Fitting an antibody to the antitoxin HicB

A single histidine, carried on a strand next to an acid-rich helix, marks the site considered here on the antitoxin HicB from Sanguibacter. The binder was an antibody Fv, altered in rounds that each began from the best design so far, the incumbent. Every structure, and every gain, loss or tie, was estimated by computation rather than measured.

Target sequence: MTLYTADAVRDGRWWLLTVDGVGATQSRSLKDAPDAVRGLVSAMQDVDPSTVEVTIHPQIGTDLLEHVEAARESVVRAARLQADAAAQSRAAARELLSIGLTGKDIATILDVSPQRVSQLLAS

Starting antibody: VH: EVQLLESGGGLVRPGGSLRLSCAASEFAFDQRWMVWVRQAPGKGLEWVSAINEKGNNTYYADSVKSRFTISRDNSKNTLYLQMNSLRAEDTAVYYCARAGLGNPRHFSLWGRGTLVTVSS VL: QSVLTQPPSVSAAPGQKVAVSCSGSSSNIGVNKVSWYQQLPGTAPKLLIYDNNKRPSGIPDRFSGSKSGTSATLGITGLQTGDEADYYCGTWDSSLNGNVFGGGTRLTVL

Co-folded model of the target and the binder:
């Protein structure tokens, strides 16, 4: 596999795709960009498309790329915190059950619905 | 916090094998290219290997081809380097690094490194 | 014997400026983008410049990069004692199908 990177610049309704040292092409969407670039590279370098790996680098500016990265990182962090909170709630519900409390009392103490307590204890 | 943490370094004899690990946290690991870069004591940086997001395309420096294997387990957010047929010249600090978003040719986040010593 | 050639050392006084050169070939710098890394003593490298001249967030604008032909340059102005480090250029080499680095430049701030 030979690796090629294409810079993608928005131009009206098209993405202009430039591969340094090879050439340029275009696509309607970033999703279609890898196939368009693979076609360009295979034609210009006279190589089998199956040997070409493509990455697409959207040229939307350093600040916006970092904001996108921060947003993606926040989604990952939030999912982890939700999983941790669920695990802590399960452990708390099981301890409260082990000392003889009813599901109704557990729901009051944890400030959740009785249905949620049933879900925590079943898991 | 967003970080990379290497482990698995140590002392090994020439001809031996060692497996390095790199644990990733707090970013979408399965959306990033990952690399290994090494630095022999008192020397400069040497790129070793790279792997794409899915782990199905791998790239190696000529100095390590056929001896080293890069891999990843996206369910565990972990990058690996299997090093076989080790030589004295493989002695280095091995860094795990994350490639830039959408650009696998520069390395935006680095771990602290793990030392591999190949000696009799 | 690094694929990219850098001077082994440069020096200047605080407040002054320096340039660190990186010389490559048509298979690397000539057709691919350059990155620069700072390595403070005893630490891992840190990205300073990518795509020839772009700075990540948190890198002050007194660090700059440029590329011309098969050569690249890292510029540092307003030198501070904390800039004392090793600096590496890096790029893709199309003939090797892999990344390559320069041998590093030790900056001393006197």
């Amino acid at each position: 596999m030979t690796l090629y990177t294409a810079d993608a610049v928005r131009d009206g309704r098209w993405w202009l795709l430039t591969v340094d040292g090879v050439g340029a092409t275009q696509s309607r969407s970033l999703k279609d960009a890898p196939d368009a670039v693979r076609g360009l590279v295979s034609a210009m370098q006279d190589v089998d498309p199956s040997t070409v790996e493509v990455t697409i680098h959207p040229q939307i500016g350093t600040d916006l790329l970092e904001h996108v990265e921060a947003a993606r990182e926040s989604v990952v962090r939030a999912a982890r915190l939700q999983a941790d909170a669920a695990a802590q709630s399960r452990a708390a519900a099981r301890e409260l059950l082990s000392i003889g409390l009813t599901g109704k009392d557990i729901a009051t103490i944890l400030d959740v619905s009785p249905q949620r307590v049933s879900q925590l204890l079943a898991s | 916090e967003v970080q990379l943490l290497e482990s698995g370094g140590g002392l090994v004899r020439p001809g031996g094998s060692l497996r390095l690990s790199c644990a990733a946290s707090e970013f979408a690991f399965d959306q990033r290219w990952m690399v290994w870069v090494r630095q022999a004591p008192g020397k400069g940086l040497e790129w070793v290997s790279a792997i794409n997001e899915k782990g199905n395309n791998t790239y190696y420096a000529d100095s390590v081809k056929s001896r080293f294997t890069i891999s990843r387990d996206n369910s565990k957010n972990t990058l690996y380097l299997q090093m076989n047929s080790l030589r004295a010249e493989d002695t280095a600090v091995y860094y795990c690094a994350r490639a830039g978003l959408g650009n696998p040719r520069h390395f935006s986040l680095w771990g602290r490194g793990t030392l591999v010593t190949v000696s009799s | 014997q690094s694929v990219l050639t850098q001077p082994p050392s440069v020096s200047a006084a605080p407040g002054q400026k320096v340039a660190v050169s990186c010389s490559g070939s048509s298979s690397n710098i000539g057709v691919n983008k350059v990155s620069w890394y700072q390595q403070l003593p005893g630490t891992a490298p840190k990205l300073l410049i990518y795509d020839n001249n772009k700075r990540p967030s948190g890198i002050p604008d007194r660090f700059s990069g440029s590329k011309s032909g098969t050569s690249a340059t890292l510029g540092i102005t307003g030198l501070q004692t904390g800039d004392e480090a090793d600096y590496y250029c890096g790029t893709w080499d199309s003939s090797l199908n892999g990344n390559v680095f320069g041998g590093g430049t030790r900056l001393t701030v006197l």

Numbering runs sequentially along each chain rather than by an antibody scheme. Antibody residues are marked VH or VL, and unmarked residues belong to the target.

At the start, VH Arg32 and VH Arg98 formed salt bridges with the helix at Glu69, the latter also reaching Glu73. The CDR-H3 loop lay across the strands at Leu3, Thr5, Thr55 and His57, while CDR-H2 hydrogen-bonded to Glu53.

Round 1 combined VL Val31Thr with VL Lys54Glu and scored above the starting design. In CDR-L1, the valine had only grazed Asp20 and Gly21, whereas threonine rested against Gly21. In CDR-L2, the lysine's hydrogen bond to Gln59 gave way to one from glutamate to Thr62, whose hydroxyl suits a carboxylate partner. VH Arg105 also gained a salt bridge to Asp7, though some contacts with Glu53 lapsed. Both replacements were kept, with the credit undivided.

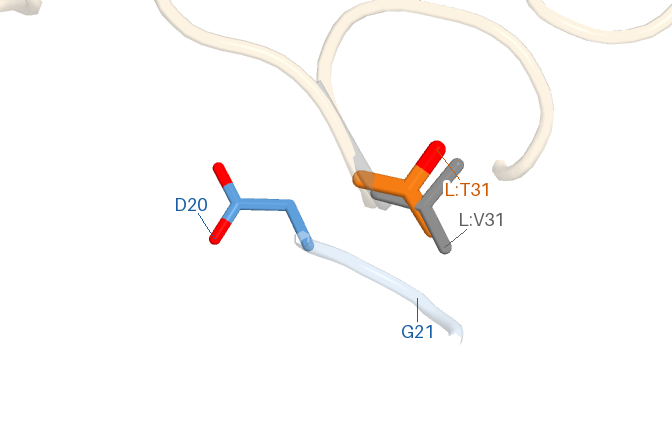
VL Val31Thr near Asp20 and Gly21, with the old side chain gray, the new one orange and target residues blue. The close-ups each come from a single predicted structure, whose polar contacts are dashed; the discussion ignores those that don't recur across predictions.

Round 2 tried VH Arg32His with VH Gly102Gln, which was predicted to destabilize the complex greatly. The arginine, in CDR-H1, had paired with Glu69, and the backbone of the glycine, in CDR-H3, had hydrogen-bonded to Thr55. The variant could not be placed reliably, so its contacts were unknown. Histidine is shorter than arginine and mostly uncharged, making a lost salt bridge plausible, but either replacement could have been responsible.

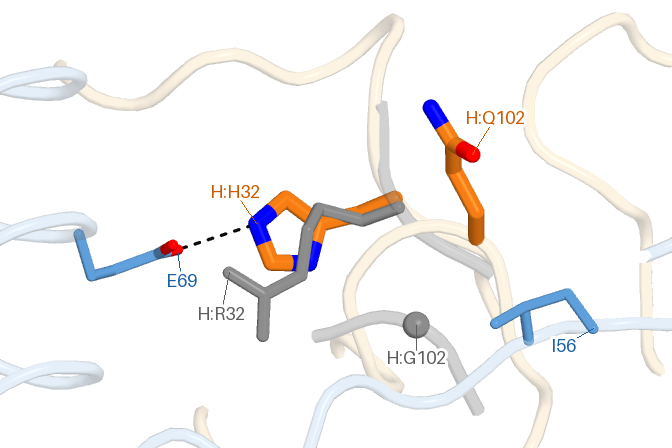
VH Gly102Gln and VH Arg32His, shown with Ile56 and Glu69.

In round 3, VH Tyr59Trp and VH Arg98Gln together scored far below the incumbent. The CDR-H2 tyrosine had leaned on Leu3, and the arginine at the base of CDR-H3 had paired with Glu73. Again no trustworthy arrangement emerged. Glutamine cannot supply the charge and tryptophan needs more room, and the two effects could not be separated.

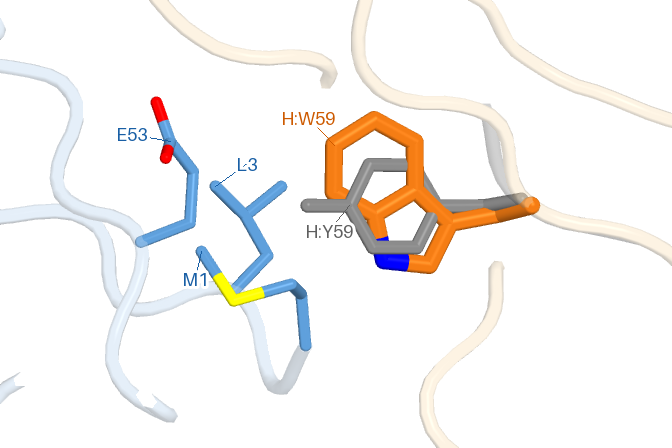
VH Tyr59Trp, with the variant laid onto the earlier design's pose, beside Met1, Leu3 and Glu53.

VH Asn103Ser, alone in round 4, was predicted to stabilize the complex. This CDR-H3 asparagine had both touched and hydrogen-bonded to His57, and serine kept only the touch. Elsewhere VH Leu101 reached Pro58 and VL Asp51 bonded to Gln59, while VH Arg98 lost its bridge to Glu73. The smaller side chain may have let the loop settle better, although the contacts gave no clear explanation. Serine was carried forward.

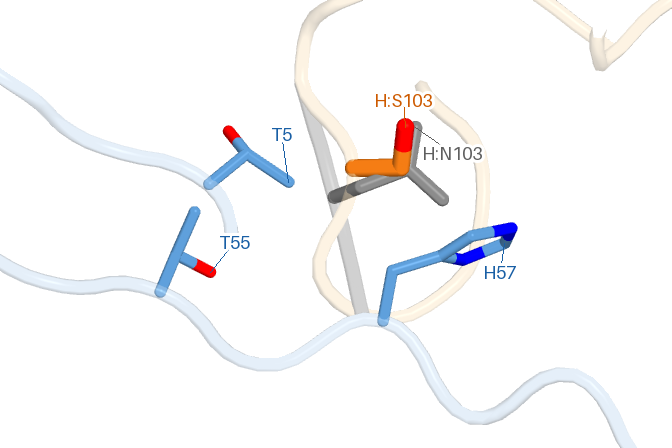
VH Asn103Ser beside Thr5, Thr55 and His57.

Round 5 made the reversal VL Thr31Val and scored level with the incumbent. These similarly shaped side chains both lay against Gly21, so the hydroxyl apparently added little. Threonine stayed.

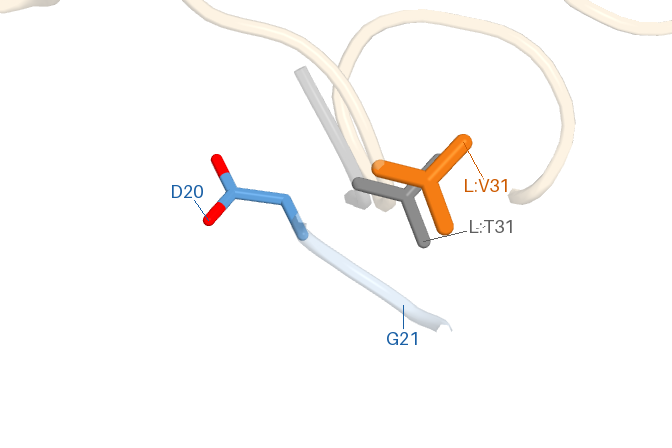
VL Thr31Val near Asp20 and Gly21.

Round 6 paired VH Gly102Ala with VH Ser103Glu, and the result scored far below the incumbent. The glycine's backbone had bonded to Thr55 and the serine had sat against His57, but the variant had no dependable placement. Glutamate may have been too long for that spot, or unwelcome on an acidic target, though a contribution from alanine could not be excluded.

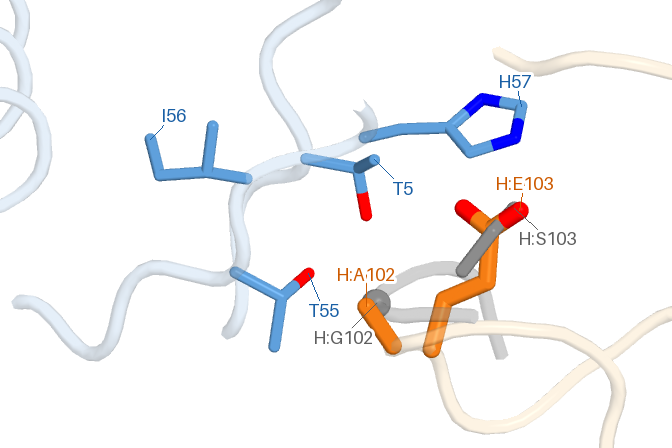
VH Gly102Ala and VH Ser103Glu with Thr5, Thr55, Ile56 and His57.

Round 7 introduced VH Trp33Phe and VH Gly102Phe, a pair predicted to stabilize the complex. In CDR-H1, phenylalanine retained the tryptophan's contact with Leu3 but gave up its packing and hydrogen bond at Thr55. In CDR-H3, the glycine's backbone bond was exchanged for a ring lying against His57, Pro58, Leu65 and Arg72, where strand meets helix. Such rings pack well against proline, leucine and the flat faces of histidine and arginine, so this was the likelier source of the gain, though it was not isolated. VH Asn52 also regained its bond to Glu53, while VH Glu53 came close to that same acid. This design became the incumbent.

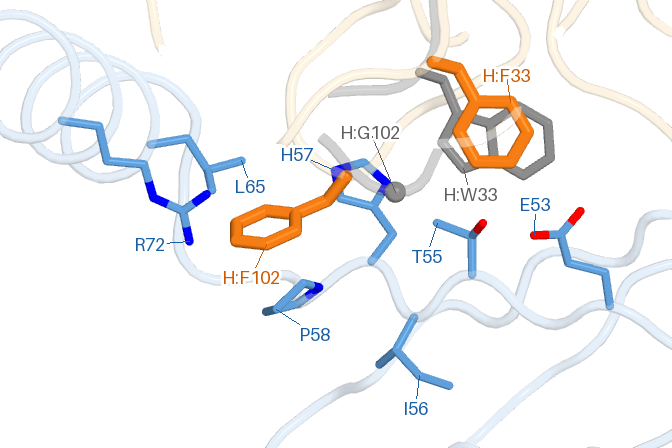
VH Gly102Phe and VH Trp33Phe among Glu53, Thr55, His57, Pro58, Leu65 and Arg72.

Round 8, with VH Arg105Lys and VL Glu54Lys, scored about even. The CDR-H3 lysine kept the arginine's hydrogen bond to the Leu3 backbone and touched that residue, but let go of Thr5. The VL lysine only brushed Gln59 and Thr62, losing the glutamate's hydrogen bond. Neither lost bond seemed essential, and neither replacement was kept.

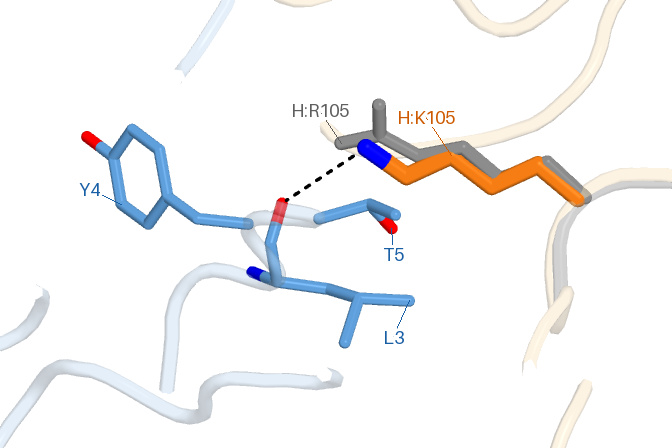
VH Arg105Lys beside Leu3, Tyr4 and Thr5.

For round 9, VH Phe102Asn was joined by VL Tyr50Phe, and destabilization was predicted. Asparagine still met His57 and Pro58 but no longer reached Leu65 or Arg72, and VH Gln31 and VH Leu101 also stopped packing against Arg72. The new phenylalanine in the VL framework sat against Thr62, which tyrosine had merely skimmed. The thinner coverage of the helix suggested that losing the VH ring was the larger cost.

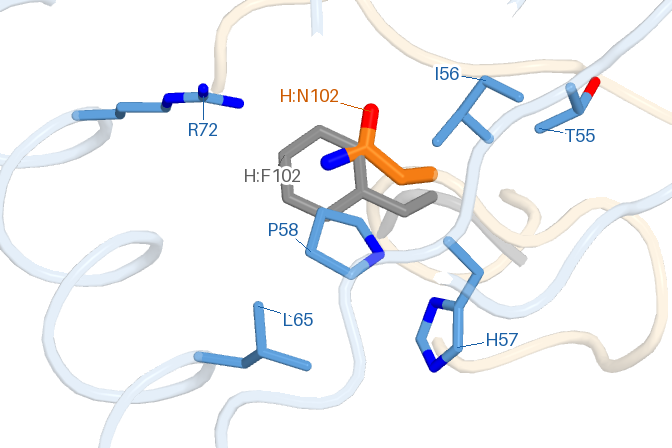
VH Phe102Asn with Thr55, His57, Pro58, Leu65 and Arg72.

VL Gly98Ala, in round 10, left the predicted stability essentially unchanged. Neither residue at this CDR-L3 position made lasting contact with the target, so the added methyl group had nothing there to engage.

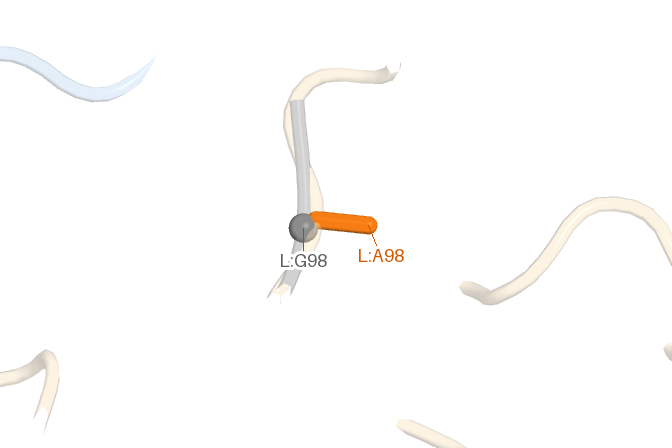
VL Gly98Ala, with no target residue close enough to draw.

Round 11 combined VH Gly100Ser with VH Arg105Lys and roughly tied with the incumbent. Serine, like glycine, made no steady target contact from its place in CDR-H3. Lysine rested on Leu3 without the arginine's hydrogen bonds to Leu3 and Thr5, while VL Lys33 gained a salt bridge to Asp20. The incumbent stood.

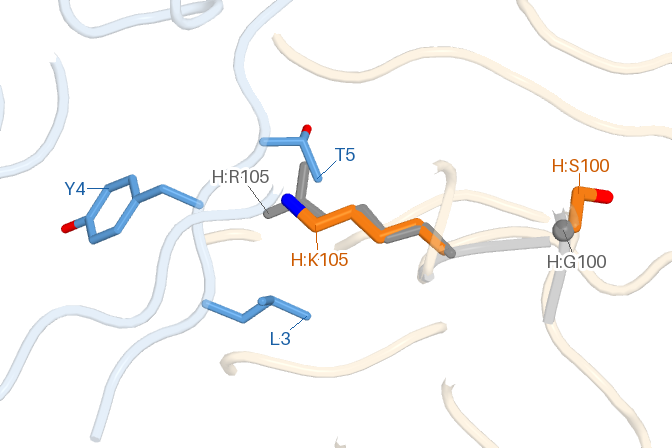
VH Arg105Lys and VH Gly100Ser, shown with Leu3, Tyr4 and Thr5.

Round 12 tested VH Arg105Lys by itself and scored neither above nor below the incumbent. Lysine again traded those hydrogen bonds for packing on Leu3, and VH Pro104 lost touch with Thr5. A long, positive side chain of either kind apparently sufficed, and arginine remained.

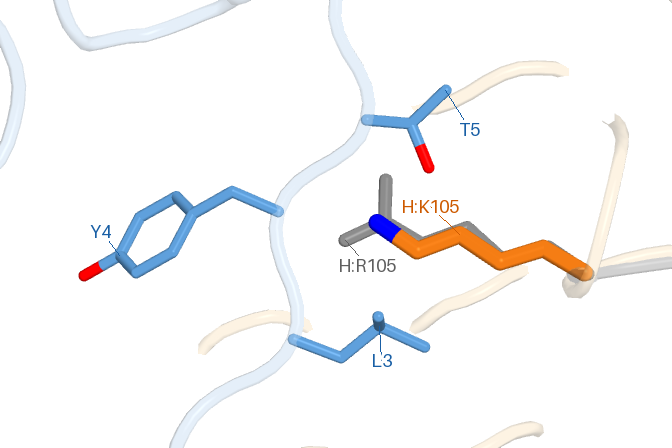
VH Arg105Lys next to Leu3, Tyr4 and Thr5.

With VH Ala99Pro in round 13, no appreciable change in stability was predicted. Neither residue held a target contact, but the CDR-H3 neighbours shifted. VH Leu101 and VH Phe102 left Arg72, while the leucine found Val68 and VH Phe33 found Thr55. These exchanges may have balanced out, and alanine was retained.

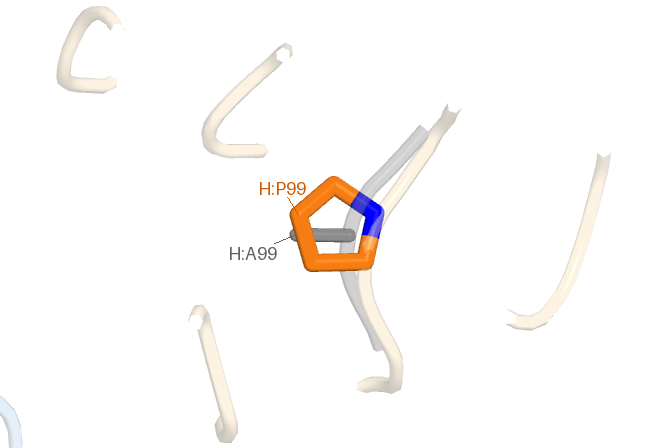
VH Ala99Pro, with no target residue near enough to draw.

Round 14 brought together VH Phe27Leu and VH Phe102Asn, which scored far below the incumbent. The CDR-H1 phenylalanine had packed against Glu73, whereas leucine lay farther along the helix at Val76 and Arg77. Asparagine made only glancing contacts around His57, Pro58 and Arg72, and VH Leu101 slipped off Arg72. Both designs with this asparagine had fared poorly, consistent with a preference for the ring, although each carried a second replacement.

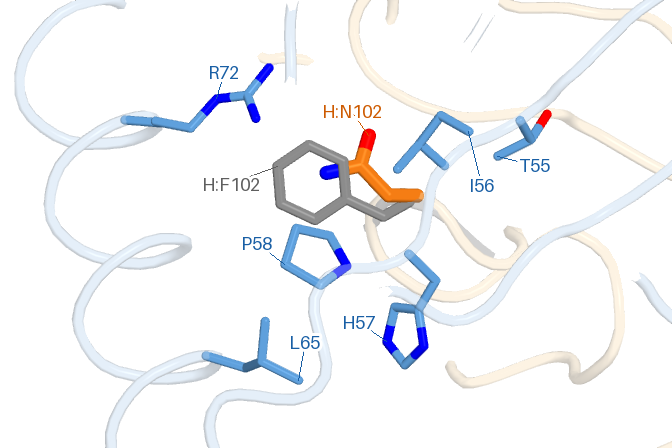
VH Phe102Asn among Thr55, Ile56, His57, Pro58, Leu65 and Arg72.

Round 15 revisited VL Thr31Val and scored on a par with the incumbent. Threonine now only grazed Asp20 and Gly21, and valine's firmer contact with Gly21 brought no evident benefit. Since restoring VL Lys54 in round 8 had also cost nothing apparent, the gain in round 1 could not be assigned to either replacement.

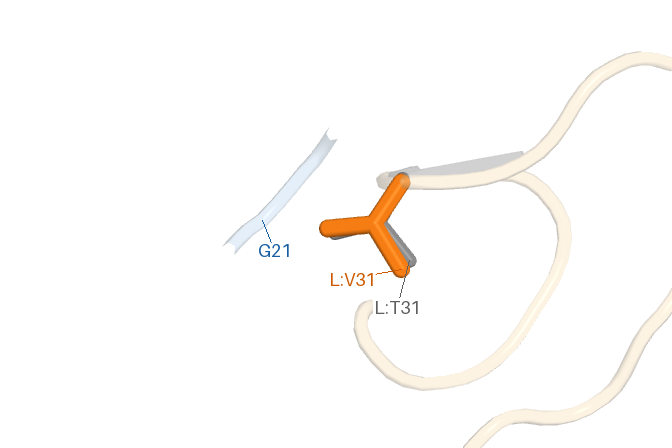
VL Thr31Val beside Gly21.

The best design was therefore the one from round 7, which scored far above the start and had a confidently predicted interface. It carried VH Trp33Phe, VH Gly102Phe, VH Asn103Ser, VL Val31Thr and VL Lys54Glu.

Final antibody: VH: EVQLLESGGGLVRPGGSLRLSCAASEFAFDQRFMVWVRQAPGKGLEWVSAINEKGNNTYYADSVKSRFTISRDNSKNTLYLQMNSLRAEDTAVYYCARAGLFSPRHFSLWGRGTLVTVSS VL: QSVLTQPPSVSAAPGQKVAVSCSGSSSNIGTNKVSWYQQLPGTAPKLLIYDNNERPSGIPDRFSGSKSGTSATLGITGLQTGDEADYYCGTWDSSLNGNVFGGGTRLTVL

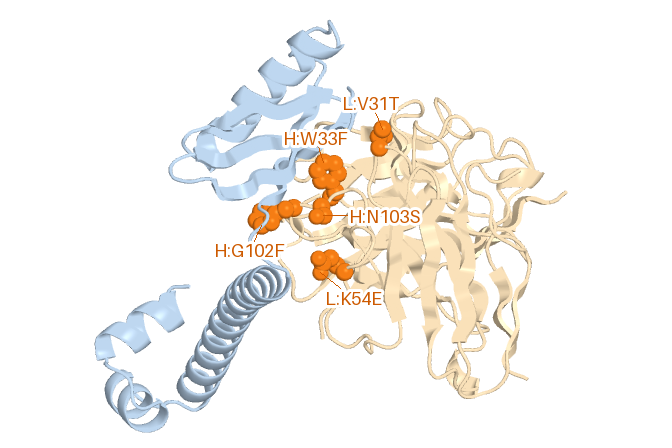
The whole final complex, with the target pale blue, the antibody pale orange and side chains that differ from the start as orange spheres.

For this target, the predictions favored an aromatic ring at VH 102, spanning His57, Pro58, Leu65 and Arg72, and a small polar residue at VH 103, whose serine hydrogen-bonded to His57 in the final model. They also supported keeping arginines at VH 32 and VH 98 opposite Glu69 and Glu73, with VH Phe27 against the helix, though that evidence came from paired replacements. On the strands, the best model covered Leu3 with VH Phe33, VH Tyr59, VH Pro104 and VL Trp92, and met Glu53 with hydrogen bonds from CDR-H2. Arginine or lysine served at VH 105, and VH 99, VH 100, VL 31, VL 54 and VL 98 tolerated the alternatives tried. The predictions argued against designs that removed positive charge facing the helix, put glutamate at VH 103, or placed a polar amide at VH 102.